# Reading the interface of a minibinder for a DUF427 protein

Our starting design is a 94-residue helical minibinder that lays its first and third helices across the strands and loops of its target, a DUF427 domain-containing protein.

Target sequence: MITATFYGQVIARSGQTVYLEGNHYFPRESLVPGTLENSWVRTLCFWKGVARYHHVRAGDHRAPNAAWSYPRPTPLARMIKGHVAFAPGGGVIVSGARP

Starting design: SEKERALRRFDEAVEDAMEIIDQAADKLDRGEGLSRSDVAEGARRLGAMAEAAQRFYVAVRRSGDPKAHLARDYARNVRRFSQEMLAAFIRNYQ

Folding the sequences together gives this model.
């Protein structure tokens, strides 16, 4: 079971995260509703595709661009479709044991 | 706004391009090569994605956003990705 917390609040918890390149990718449906705000920031990963960034919020706290997802990943990264990862050092703490 | 419209168009172009990439990958997984039509459609959608990324950068720059350099670097990377992917389509043409 992997848990993401932001300023003491659980914002995601799942036993079905995908671990890739040092990041836990949480199923989108495992996030607390309202945690993600839209951002215009996009980046490109050559083998994962176009990342869409999100601001993270809980209560009165907000971390800009502290999460990303690949809504249409390349075929090489299909396993992270529908998943969200959190930036290290953005205020979101990811904890728990990987299987 | 102009930035918001350009972003929406870019996101749509990404969807279209990734769809043709997925379809091509599925054909190759079945042991098929790509047709002339597959390569032509790939070129069109990949080119449109690169163009939309450039237009998005221009819109961000014109809005005065201090982070416009991120959109510039992103547009450059999207163009390179589009070129690499089109080359892969051509390499797999029957």
């Amino acid at each position: 079971m992997i848990t993401a917390t932001f300023y003491g609040q659980v914002i995601a918890r799942s036993g079905q995260t995908v671990y890739l390149e040092g990041n836990h990718y949480f199923p989108r449906e495992s996030l607390v509703p309202g945690t993600l705000e839209n951002s215009w920031v996009r980046t490109l990963c050559f083998w994962k595709g176009v990342a869409r960034y999100h601001h993270v919020r809980a209560g009165d706290h907000r971390a800009p661009n502290a999460a990303w997802s690949y809504p249409r990943p390349t075929p090489l990264a299909r396993m992270i479709k529908g998943h969200v990862a959190f930036a290290p050092g953005g205020g979101v703490i990811v904890s728990g044991a990987r299987p | 706004s102009e930035k918001e419209r350009a972003l929406r168009r870019f996101d749509e172009a990404v969807e279209d391009a990734m769809e043709i990439i997925d379809q091509a990958a599925d054909k190759l997984d079945r042991g098929e090569g790509l047709s002339r039509s597959d390569v032509a459609e790939g070129a069109r959608r990949l080119g449109a994605m690169a163009e939309a990324a450039q237009r998005f950068y221009v819109a961000v720059r014109r809005s005065g956003d201090p982070k416009a350099h991120l959109a510039r670097d992103y547009a450059r990377n999207v163009r390179r990705f589009s070129q690499e992917m089109l080359a892969a389509f051509i390499r797999n043409y029957q």

Binder helix 1 pairs acidic side chains with target Arg42, Arg52, Arg72 and Arg78. Helix 2 and the following loop gather around target Trp40, while helix 3 lies against target Arg42, Thr43, Leu44, Phe46 and Thr74.

Nothing here is measured: every structure and outcome comes from a predictive model. Each step modifies the running best, initially the starting design.

## Step 1: leucine 7 to aspartate, alanine 25 to methionine, lysine 67 to phenylalanine

Binder Leu7 touches target Trp40 and Arg42, Ala25 meets target Pro75, and Lys67 leans on Trp40. True or false: this variant binds less tightly than the running best?

Prediction: True, far less tightly, so the starting design stays. No reliable pose emerges, leaving no contacts to explain which substitution matters.

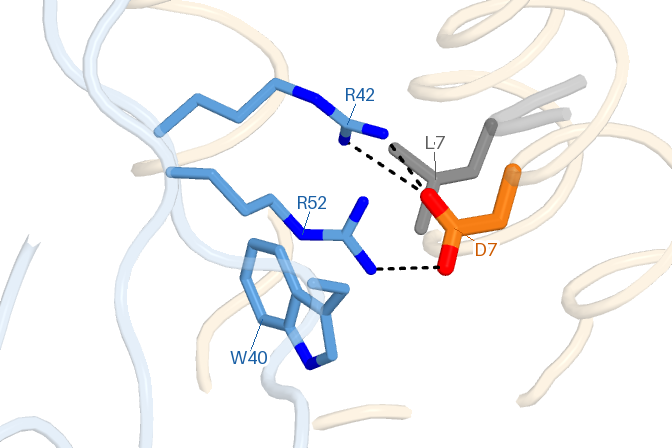
Leucine 7 to aspartate beside target Trp40, Arg42 and Arg52, with the old side chain gray, the new one orange and target residues blue. These views use one predicted model apiece and draw its polar contacts as dashes; some don't hold up in repeat predictions, and the text doesn't count them.

## Step 2: glutamate 15 to tyrosine, valine 60 to isoleucine, glutamate 84 to methionine

Binder Glu15 forms a salt bridge with target Arg72, while Val60 touches target Trp40 and Glu84 touches target Phe46. Should we worry that these substitutions wreck binding?

Prediction: No, they should enhance it, and all three carry forward. Each keeps its partner, though Tyr15 gives up the salt bridge, and binder Met18 now reaches target Thr74. Greasier side chains plausibly suit the two target rings, but no single substitution can take the credit.

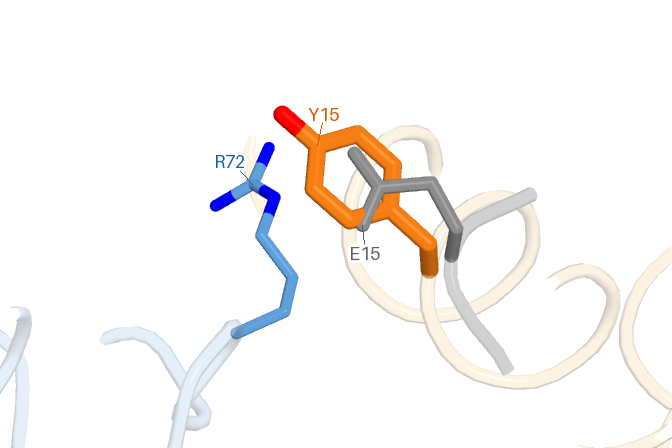
Glutamate 15 to tyrosine beside target Arg72.

## Step 3: methionine 18 to serine

Binder Met18 rests against target Arg72 and Thr74. Would you expect serine to keep, gain or lose binding?

Prediction: It is likely to lose binding, so Met18 stays. Serine touches only Arg72, and binder Asp22 loses its salt bridge to that arginine. Methionine's length probably lets it span both partners.

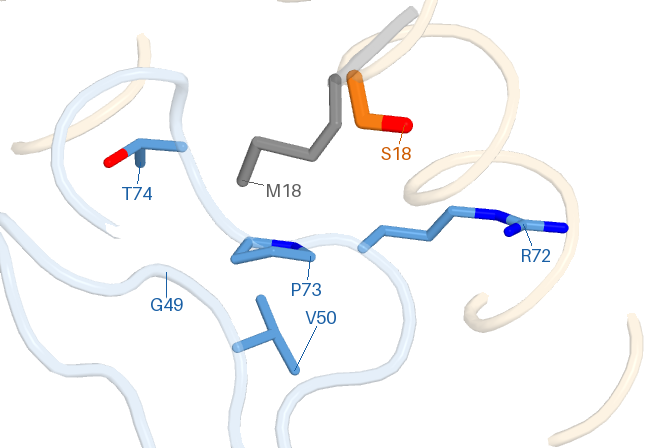
Methionine 18 to serine near target Val50, Arg72 and Thr74.

## Step 4: methionine 18 to leucine, isoleucine 60 to methionine, aspartate 65 to leucine

Binder Met18 spans target Arg72 and Thr74; binder Ile60 and Asp65 touch target Trp40, the aspartate adding a hydrogen bond. Is this variant stronger than the running best?

Prediction: No, far weaker, and it is set aside. The binder cannot be placed with confidence. Leucine's side chain cannot hydrogen-bond, which might matter at position 65, but the cause is unresolved.

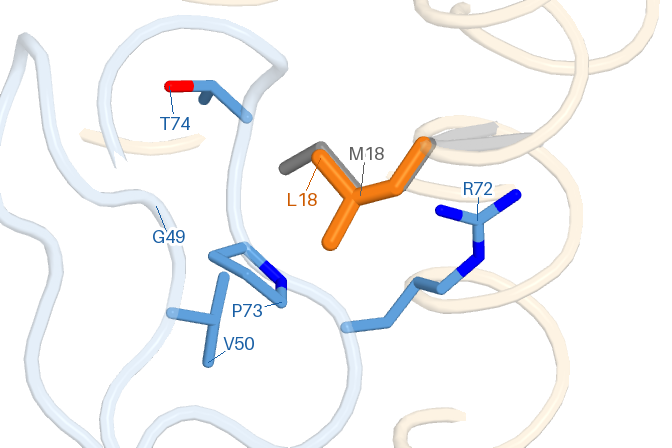
Methionine 18 to leucine, laid onto the earlier pose, near target Arg72 and Thr74.

## Step 5: asparagine 77 to glutamate

On helix 3, binder Asn77 touches target Leu44. Does glutamate strengthen the binder's hold?

Prediction: No, binding stays roughly where it is, and Asn77 remains. Glutamate still meets Leu44, although binder Phe81 loses target Thr74. Either polar side chain seems adequate.

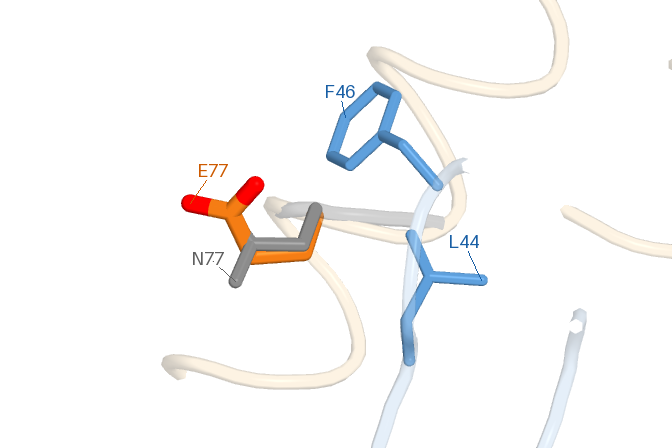
Asparagine 77 to glutamate beside target Leu44 and Phe46.

## Step 6: alanine 25 to glutamate

On helix 1, binder Ala25 sits against target Pro75. True or false: the glutamate variant binds less tightly?

Prediction: True, by a wide margin, so Ala25 stays. Glutamate still touches Pro75, so contacts alone do not explain the drop. Perhaps a compact methyl group suits the proline ring better than a long, charged chain.

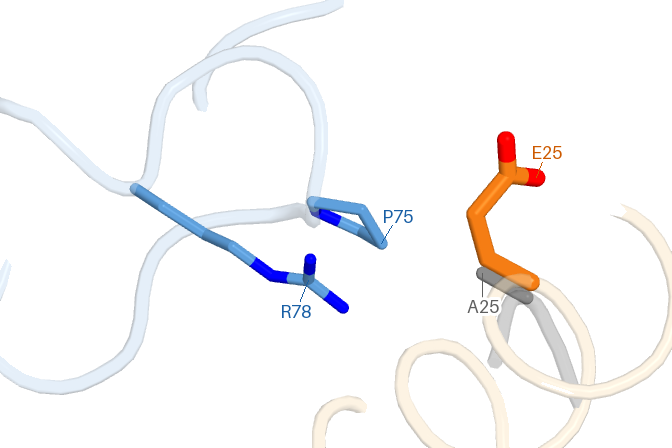
Alanine 25 to glutamate beside target Pro75 and Arg78.

## Step 7: phenylalanine 10 to tryptophan, aspartate 22 to methionine, phenylalanine 81 to glutamate

Binder Phe10 touches target Arg42 and Val50, Asp22 pairs with target Arg72 and Arg78, and Phe81 covers target Leu44, Phe46 and Thr74. Is there reason to fear for binding?

Prediction: Yes, it should worsen sharply, and none is kept. The pose shifts: Trp10 loses Val50, Met22 trades its salt bridges for target Pro75, and Glu81 touches target Leu44 and Cys45 while hydrogen-bonding to the Phe46 backbone. Binder Asp26 also loses Arg78. Lost nonpolar contact and charge pairing may both contribute.

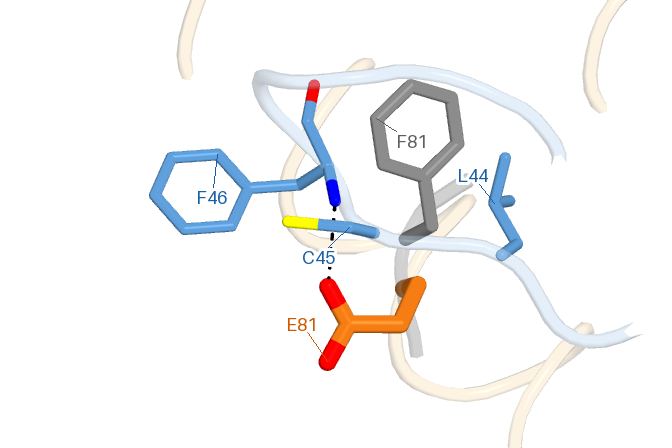
Phenylalanine 81 to glutamate near target Leu44, Cys45 and Phe46, with the old binder laid onto the new pose.

## Step 8: tyrosine 74 to leucine

On helix 3, binder Tyr74 lies on the target strand at Arg42 and Thr43. Should leucine keep, gain or lose binding?

Prediction: It is likely to gain a great deal, and Leu74 joins the running best. Leucine keeps both partners, and binder Leu70 now touches target Val41. The smaller side chain may let the helix settle more snugly.

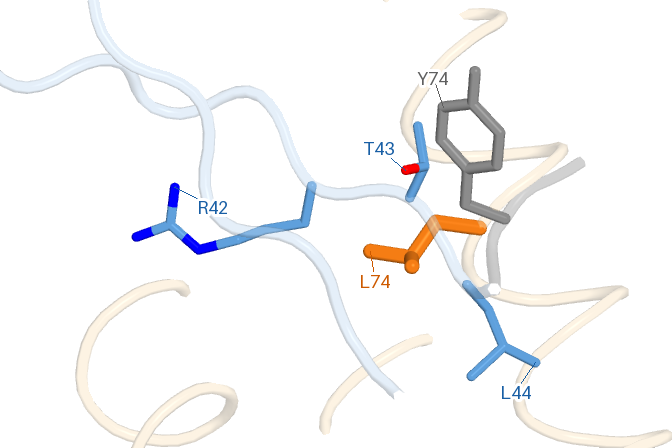
Tyrosine 74 to leucine beside target Arg42, Thr43 and Leu44.

## Step 9: leucine 7 to valine, aspartate 11 to asparagine, phenylalanine 81 to tyrosine

Binder Leu7 touches target Trp40 and Arg42, Asp11 forms salt bridges with target Arg42 and Arg52, and Phe81 covers target Leu44, Phe46 and Thr74. Is this variant a stronger binder?

Prediction: No, weaker, so the running best stands. Val7 only grazes its partners, Asn11 replaces both bridges with a hydrogen bond to Arg42, and Tyr81 loses Thr74. Binder Arg80 also leaves Phe46. These losses plausibly add up.

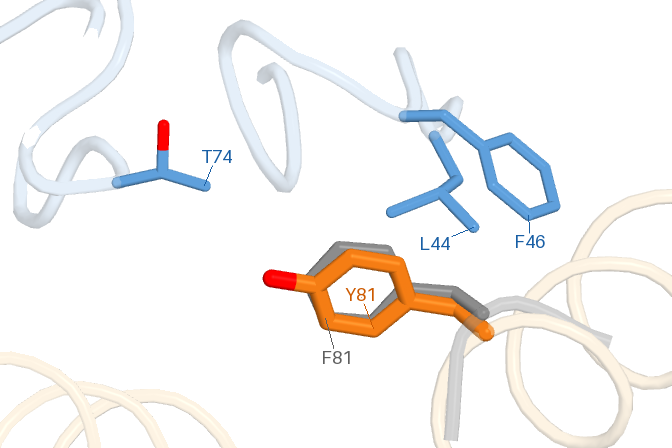
Phenylalanine 81 to tyrosine beside target Leu44, Phe46 and Thr74.

## Step 10: aspartate 22 to serine

On helix 1, binder Asp22 bridges target Arg72 and Arg78. Does serine tighten the hold?

Prediction: No, binding stays about level, and Asp22 remains. Both salt bridges go, but serine hydrogen-bonds to Arg78, which may compensate.

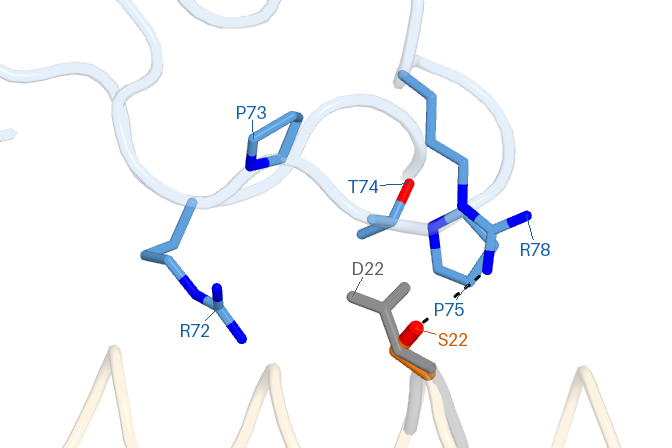
Aspartate 22 to serine near target Arg72, Pro75 and Arg78.

## Step 11: valine 14 to methionine

On helix 1, binder Val14 meets target Val50. True or false: the methionine variant binds less tightly?

Prediction: False, binding is roughly equal, and Val14 stays. Methionine keeps Val50 and binder Tyr15 gains target Pro71, perhaps offsetting the salt bridges lost from binder Asp11 to target Arg52 and binder Asp22 to target Arg72.

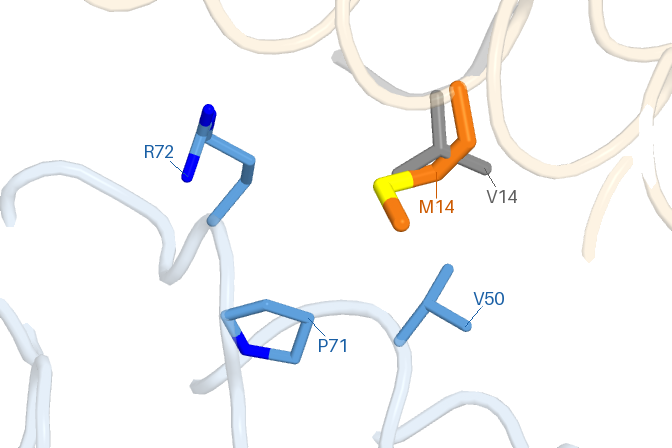
Valine 14 to methionine near target Val50, Pro71 and Arg72.

## Step 12: lysine 67 to methionine

Binder Lys67 leans on target Trp40 from a loop. Should methionine here worry us?

Prediction: No, it seems to leave binding alone, and Lys67 stays. Methionine also lies against the ring, suggesting that the charge is dispensable.

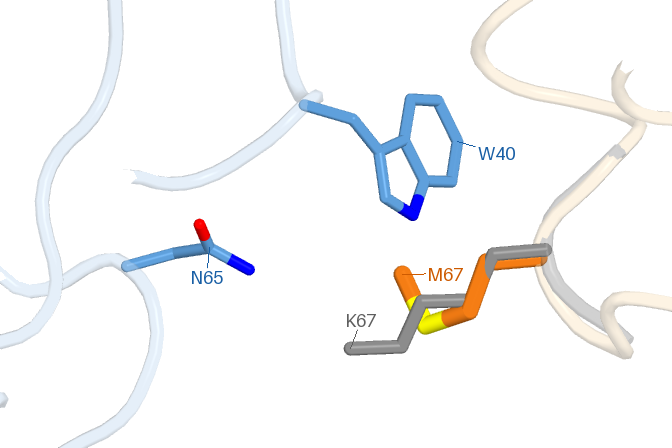
Lysine 67 to methionine near target Trp40 and Asn65.

## Step 13: leucine 7 to histidine, aspartate 11 to glutamine, phenylalanine 81 to tyrosine

Between them, binder Leu7 and Asp11 engage target Trp40, Arg42 and Arg52, while Phe81 covers target Leu44, Phe46 and Thr74. Do you expect binding to be kept, gained or lost?

Prediction: A large loss is likely, and none is kept. No dependable pose emerges. Since step 9 shares Tyr81, the deeper drop suggests that His7, Gln11 or both fit worse than valine and asparagine.

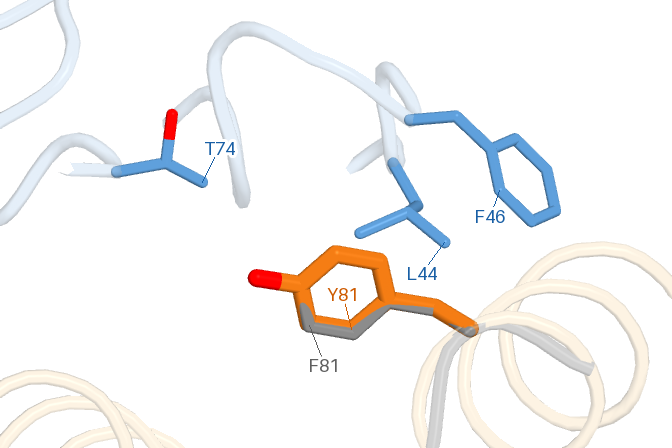
Phenylalanine 81 to tyrosine, laid onto the earlier pose, near target Leu44, Phe46 and Thr74.

## Step 14: alanine 71 to isoleucine

On helix 3, binder Ala71 scarcely reaches target Trp40. Does isoleucine make a stronger binder?

Prediction: No, an equivalent one, so Ala71 stays. Isoleucine rests against Trp40, but binder Asp65 loses its hydrogen bond there, possibly cancelling the gain.

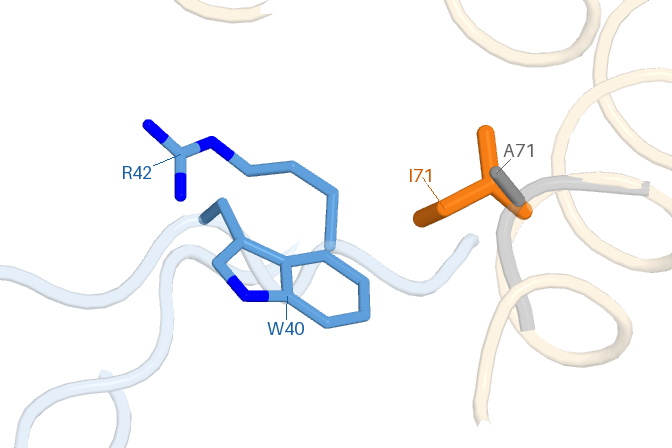
Alanine 71 to isoleucine beside target Trp40 and Arg42.

## Step 15: alanine 25 to glycine, lysine 67 to methionine, phenylalanine 81 to proline

Binder Ala25 meets target Pro75, Lys67 meets target Trp40, and Phe81 covers target Leu44, Phe46 and Thr74. Do these substitutions strengthen the grip?

Prediction: No, binding gets much weaker, and none carries forward. Gly25 makes no lasting contact, Met67 keeps Trp40, and Pro81 retains only Leu44. With Met67 harmless alone, suspicion falls on glycine and proline, which both shed contacts and tend to destabilize helices.

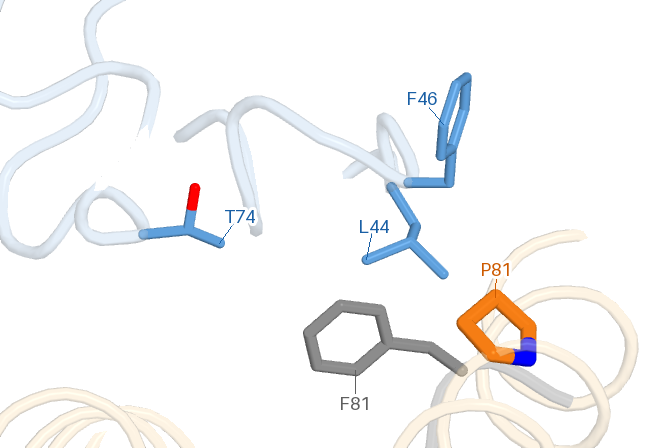
Phenylalanine 81 to proline beside target Leu44, Phe46 and Thr74.

## Step 16: methionine 84 to valine

On helix 3, binder Met84 lies against target Phe46. True or false: the valine variant binds less tightly?

Prediction: False, binding is about equal, and Met84 stays. Valine merely brushes Phe46, and binder Arg80 loses that ring too. Binder Phe81 may cover it well enough.

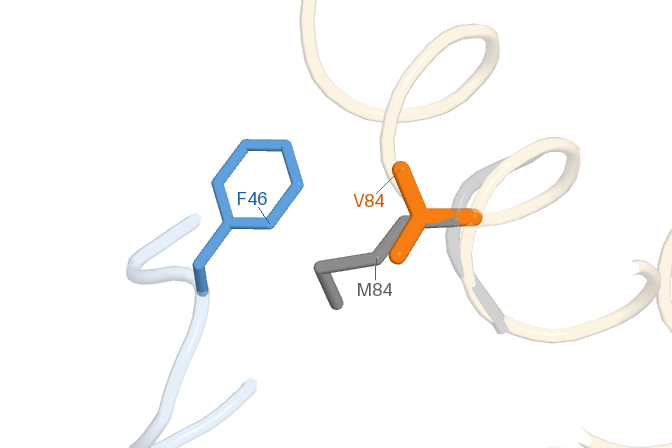
Methionine 84 to valine beside target Phe46.

## What this target wants from a binder

The overall best comes from step 8. It carries Tyr15, Ile60, Leu74 and Met84 and is predicted to bind far better than the start.

Final design: SEKERALRRFDEAVYDAMEIIDQAADKLDRGEGLSRSDVAEGARRLGAMAEAAQRFYVAIRRSGDPKAHLARDLARNVRRFSQMMLAAFIRNYQ

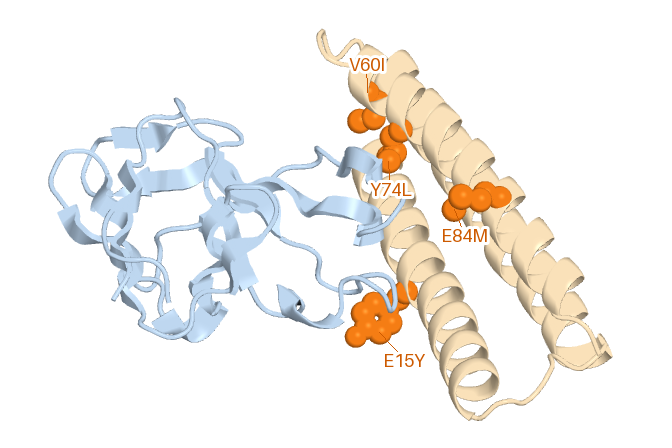
The whole final complex, with the target pale blue, the binder pale orange and side chains that differ from the start as orange spheres.

The clearest predictions come from single substitutions. They favor leucine over tyrosine at binder position 74 against the target strand, a long methionine at 18 across target Arg72 and Thr74, and a small alanine at 25 against target Pro75.

Combined substitutions give softer evidence. They favor binder Leu7 beside target Trp40, an acidic Asp11 between target Arg42 and Arg52, and a nonpolar Phe81 over target Leu44 and Phe46. Binder Tyr15, Ile60 and Met84 are favored only as a group, while positions 14, 22, 67, 71, 77 and 84 each tolerate the one substitution tried alone.

The predictions argue against serine at binder position 18 and glutamate at 25 and, less certainly, against replacing Leu7, Asp11 or Phe81 or putting glycine or proline in the contacting helices.